Scientist: The target is an MPN domain-containing protein from Bacteroidota.

Target sequence: MSNWNFEIIEFIEEFKIILLNRAHRVLGIVPISVGGTAGTICDPKVIYVTALKCNAASIVLVHNHPSGNLRPSQADIELTKKLKAAGQFLDLPVLDHIILTRDSYFSFADEGYL

Starting minibinder: SARIITFELRKTPGGFILVQRDDDGTERILARSNDAIPLFDLFQEKIEEEQRKEAESADPGHEVNARISFRKQ

Backbone model:
């Protein structure tokens, strides 16, 4: 049987990036987080080193909010702004940033944050 | 000529679905869940599986596409 109880959720916040080529085909989905159960550290240098080494043409950010809060934190907003700016200079645009919760999602692009 | 297999995550009124679309336009729902996180994990697993098959194939024209679309139905 599953070790998980749907009524009690203990999730770690994890960041992943989806690396895309020019045809928007997936080159890879890579974990970027360096944190543990207390939080996730997301370094723009690590993100773009990874993307450049894979010859990605664009990226999509994905992370989860264990709390179930769909609203991006101020830290999420600031990170996304930094990555968007870096991507513009590197010709490696951030196409979206997706926040996942247990039963829903938030898209930065759909909500006008990109 | 490459065969293209597309995987897509969709938000529906009843939750989330993972869809596979073949190069002839046929769509199949691979899984449904009220929880997006297991479906994203399955989405990743499907992409990696097909990429592995492509690497092992004697026919190098096999291509895998993936899309994320959280459009409401």
């Amino acid at each position: 049987m599953s070790n998980w109880n749907f009524e009690i959720i203990e999730f770690i916040e994890e960041f992943k990036i989806i690396l895309l080529n020019r045809a928007h085909r997936v080159l890879g989905i890579v974990p970027i987080s360096v944190g543990g159960t207390a939080g996730t550290i997301c370094d723009p240098k690590v993100i773009y080193v990874t993307a450049l080494k894979c010859n990605a043409a664009s990226i999509v950010l994905v992370h989860n909010h264990p709390s179930g809060n769909l609203r991006p934190s101020q830290a999420d907003i600031e990170l996304t702004k930094k990555l968007k700016a870096a991507g513009q200079f590197l010709d490696l645009p951030v196409l979206d940033h997706i926040i996942l919760t247990r039963d829903s999602y938030f898209s930065f692009a759909d909500e006008g944050y990109l | 000529s490459a065969r293209i297999i597309t995987f897509e995550l969709r938000k529906t009124p009843g939750g989330f679905i993972l869809v596979q679309r073949d190069d002839d336009g046929t769509e199949r729902i691979l899984a449904r869940s009220n929880d997006a996180i297991p479906l994203f994990d399955l989405f990743q697993e499907k992409i990696e599986e097909e990429q592995r098959k492509e690497a092992e194939s004697a026919d190098p024209g096999h291509e895998v596409n993936a899309r994320i679309s959280f459009r409401k139905q």

Colleague: Every structure and binding outcome here is computed rather than measured.

Scientist: Could Q51K, in the binder's helix, give a tighter predicted hold on the target?

Colleague: No, the predicted hold is looser. Neither version has a reliably modelled placement, so contacts can't say why. The start remains the incumbent.

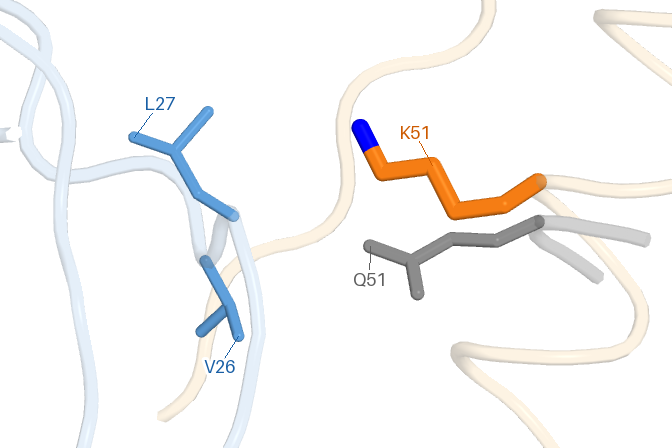
Q51K near target Val26 and Leu27, with the old side chain gray, the new one orange and target residues blue, as in all the close-ups. Throughout, dashed lines are the polar contacts of just the one model drawn; only those that persist from model to model count as bonds in the text.

Scientist: Judge F70R, in the fourth strand: does computed binding drop?

Colleague: Yes, it is predicted to drop. An aromatic ring gives way to a positive charge, but both placements are too uncertain to interpret.

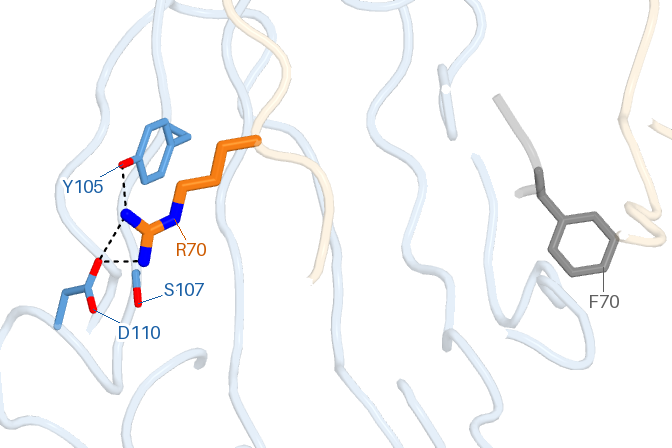
F70R near target Tyr105, Ser107 and Asp110, with the old binder overlaid on the new pose.

Scientist: Would F40I, in the helix, be expected to raise or lower binding?

Colleague: Lower it, the prediction suggests. The side chain stays hydrophobic but shrinks, and again there are no dependable contacts to compare.

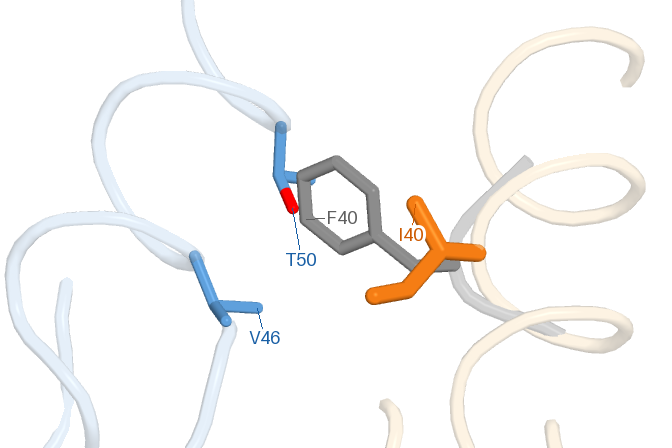
F40I near target Val46 and Thr50, with the old binder overlaid on the new pose.

Scientist: What's the outcome of V64Q, in the fourth strand?

Colleague: A reduction in predicted binding. With the docking still unsettled, the cause is unclear.

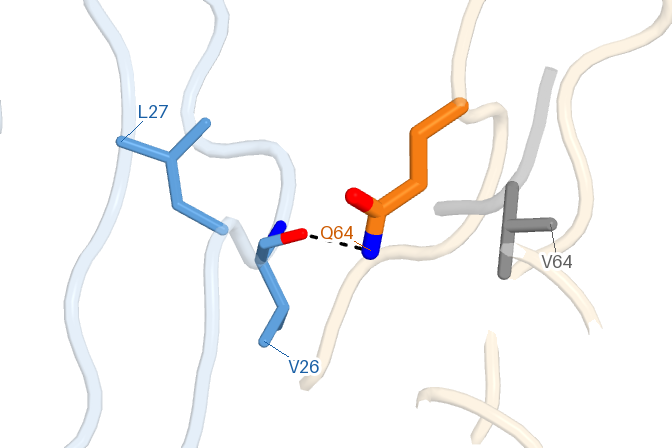
V64Q near target Val26 and Leu27.

Scientist: Is A66V, on that same strand, expected to enhance or reduce affinity?

Colleague: Expected to enhance it. The binder now takes a credible position, with its Val66 making a backbone-to-backbone hydrogen bond to target Val26. Valine favors extended strands more than alanine does, so it may steady the backbone for this pairing. This becomes the incumbent.

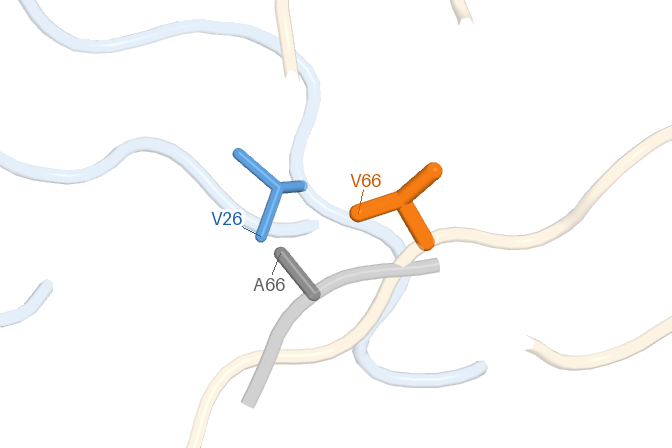
A66V beside target Val26.

Scientist: Can F70S be regarded as beneficial?

Colleague: No, it is predicted to be strongly detrimental. In the incumbent, binder Phe70 rests against target Ile18, Ile98 and Tyr105; with serine, the docking becomes uncertain. Since arginine also fared poorly, this patch probably wants a large nonpolar group.

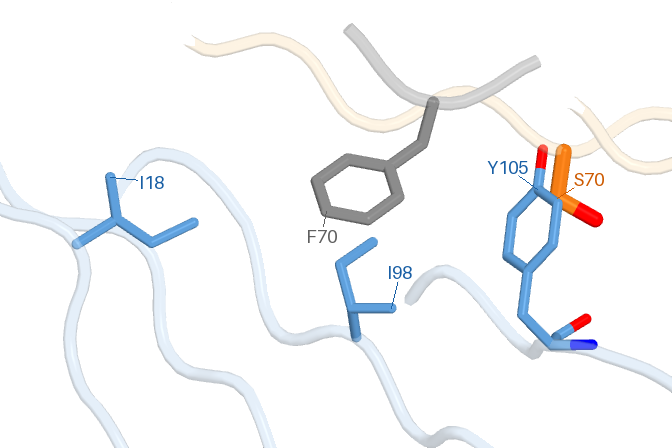
F70S with target Ile18, Ile98 and Tyr105, the variant overlaid on the earlier design's pose.

Scientist: Could A36F, in the helix, tighten the predicted hold?

Colleague: No, the modelled hold loosens. Binder Ala36 shares a backbone hydrogen bond with target Arg102, while the variant has no trustworthy placement. A ring may be too bulky where backbones approach so closely.

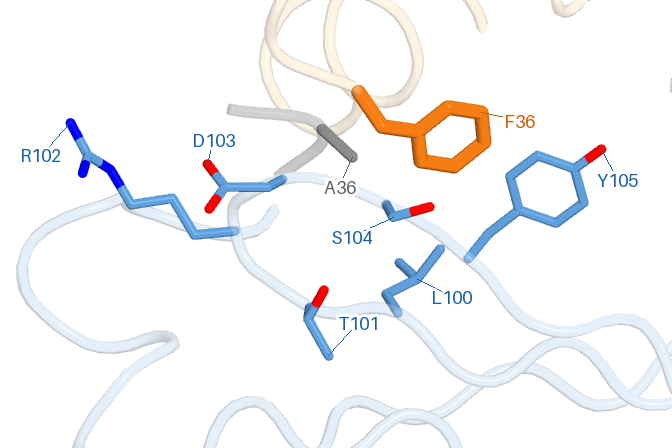
A36F beside target Leu100 through Tyr105.

Scientist: Judge F16H, in the second strand: does modelled binding fall?

Colleague: Yes, in the prediction it falls. Binder Phe16 lies against target Asp103 and Ser104, and histidine leaves the docking in doubt. Its smaller, more polar ring may cover that loop less well.

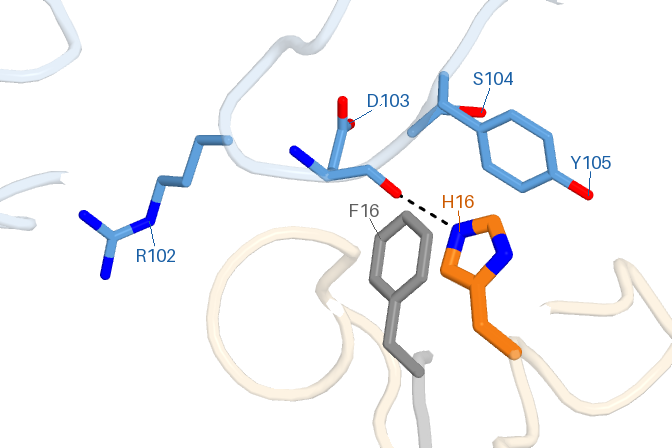
F16H beside target Arg102 through Tyr105.

Scientist: Relative to the incumbent, would F40D be expected to raise or lower binding?

Colleague: It is predicted to lower it sharply. Binder Phe40 nestles against target Trp4, Val62 and Leu100; the aspartate variant finds no reliable position. Burying a charge there would be costly, and the earlier isoleucine result suggests that size or shape matters too.

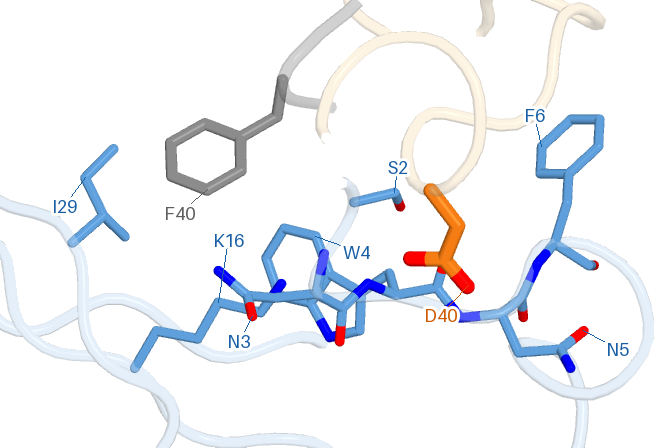
F40D near target Trp4, Lys16 and Ile29, the variant overlaid on the earlier design's pose.

Scientist: What comes of R71E, in the fourth strand?

Colleague: A large reduction in computed binding. Binder Arg71 hydrogen-bonds through its backbone to target Tyr105, and with glutamate the placement becomes unreliable. Glutamate could make that same bond, so the contact alone doesn't explain the loss.

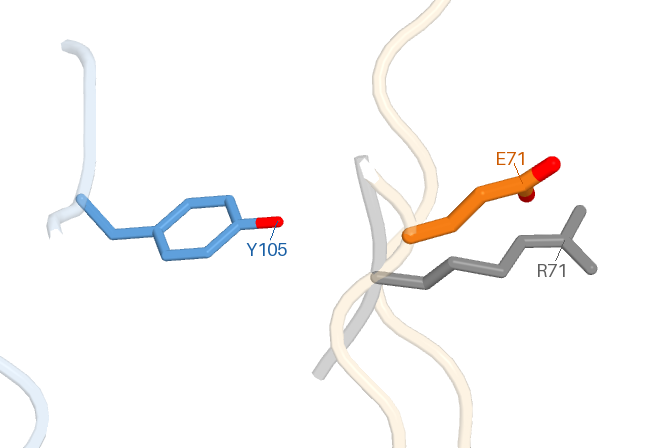
R71E beside target Tyr105.

Scientist: Is I37H, in the helix, predicted to enhance or reduce affinity?

Colleague: It is expected to reduce it. Binder Ile37 touches target Trp4, Ile9 and Leu100, whereas the variant isn't convincingly docked. A flat, polar ring probably fits poorly among those hydrophobic neighbors.

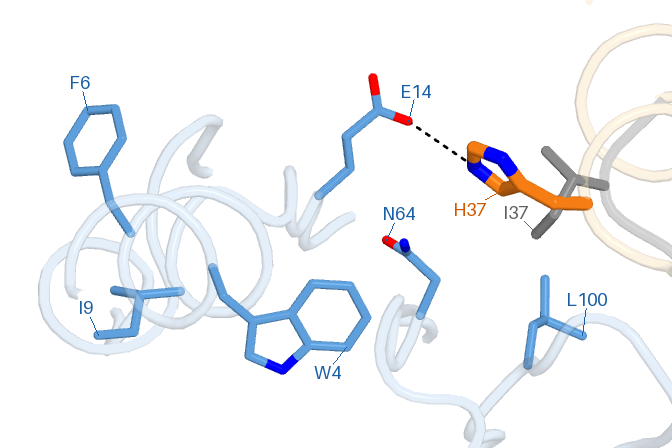
I37H near target Trp4, Ile9, Asn64 and Leu100.

Scientist: Does A36G benefit modelled engagement of the target?

Colleague: Yes, the predicted benefit is large. Binder Gly36 keeps the backbone bond to target Arg102. Meanwhile binder Lys11 gains contact with target Asp103 and Ser104, and binder Phe16 reaches target Leu100. Losing the methyl group may let the binder settle closer, consistent with phenylalanine faring poorly at this position. The new incumbent carries A66V and A36G.

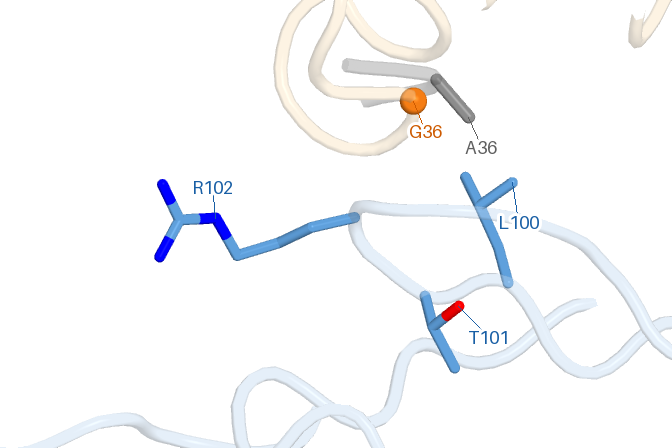
A36G beside target Leu100, Thr101 and Arg102.

Scientist: Could Q51K tighten the computed hold in this background?

Colleague: No, the predicted hold is much looser. Binder Gln51 hydrogen-bonds to the backbone of target Val26, and lysine switches to that of target Leu27. Binder Glu54 and Glu63 lose their salt bridges to target Arg25, which now meets the like charge of binder Arg67. Binder Phe16 also leaves target Leu100. The longer, charged side chain seems to pull the interface out of alignment.

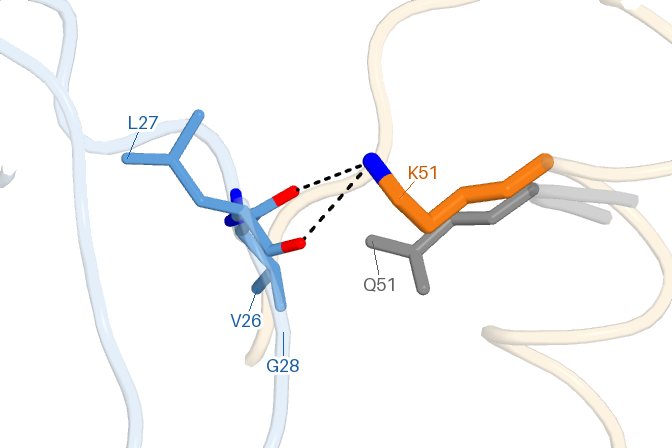
Q51K beside target Val26, Leu27 and Gly28.

Scientist: Judge I37L: does predicted binding drop?

Colleague: Yes, modelled binding drops steeply. Binder Ile37 now contacts target Asn64, Pro66, Leu100 and Thr101, and leucine keeps only Asn64. Binder Phe16 loses target Leu100 as well. Leucine is similarly hydrophobic but branches farther from the backbone, so this result and histidine's both suggest that the site needs isoleucine's shape.

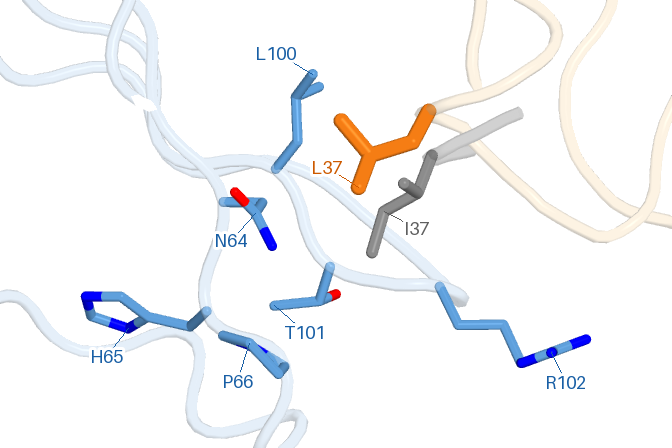
I37L with target Asn64, Pro66, Leu100 and Thr101.

Scientist: Would K72F, in the fourth strand, be expected to raise or lower binding?

Colleague: Lower it greatly, according to the prediction. Binder Lys72 lies along target Tyr105 and forms hydrogen bonds with it involving each residue's backbone. With phenylalanine, the docking is no longer dependable. A rigid ring may be unable to follow the surface as flexible lysine does.

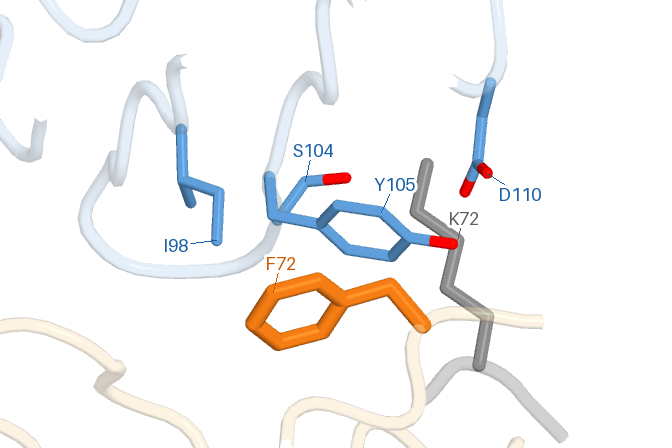
K72F near target Ile98, Ser104, Tyr105 and Asp110.

Scientist: What's the binding outcome of F16W?

Colleague: A predicted improvement. Binder Trp16 keeps phenylalanine's contacts with target Leu100, Asp103 and Ser104, adds Arg102 and Tyr105, and hydrogen-bonds to the Arg102 backbone. Binder Lys11 gives up contact with target Tyr105. The indole probably helps by pairing a hydrogen-bond donor with a broad nonpolar face, which histidine lacks. This swap is kept.

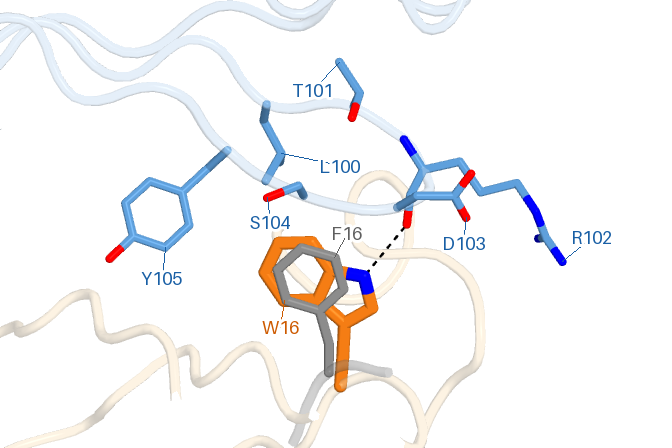
F16W beside target Leu100 through Tyr105.

Scientist: Which design is best overall?

Colleague: The one combining A66V, A36G and F16W. It is predicted to bind far better than the start, with a confidently modelled interface.

Final sequence: SARIITFELRKTPGGWILVQRDDDGTERILARSNDGIPLFDLFQEKIEEEQRKEAESADPGHEVNVRISFRKQ

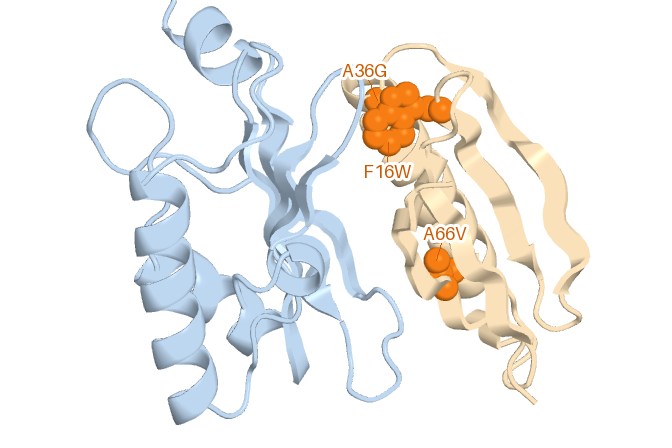
The whole final complex, with the target pale blue, the binder pale orange and side chains that differ from the start as orange spheres.

Scientist: So what does this target want from a binder?

Colleague: The predictions favor well-fitted hydrophobic side chains alongside backbone hydrogen bonds. Around target Leu100 through Tyr105, they favor a broad aromatic at binder Trp16 and minimal bulk at binder Gly36. Binder Ile37 supplies a branched shape against target Asn64, Leu100 and Thr101. Binder Phe40 covers target Val62 and Leu100, while binder Phe70 covers target Ile18, Ile98 and Tyr105.

At target Val26, they favor the strand-forming binder Val66 and the neutral, hydrogen-bonding binder Gln51. Binder Glu54 and Glu63 complement target Arg25, though neither is varied here. Binder Arg71 and Lys72 are best kept beside target Tyr105.

The predictions argue against polar or charged replacements on the hydrophobic patches, bulk at binder position 36 and lysine at binder position 51. Even hydrophobic swaps such as I37L and F40I lower predicted binding, so shape deserves as much care as chemistry.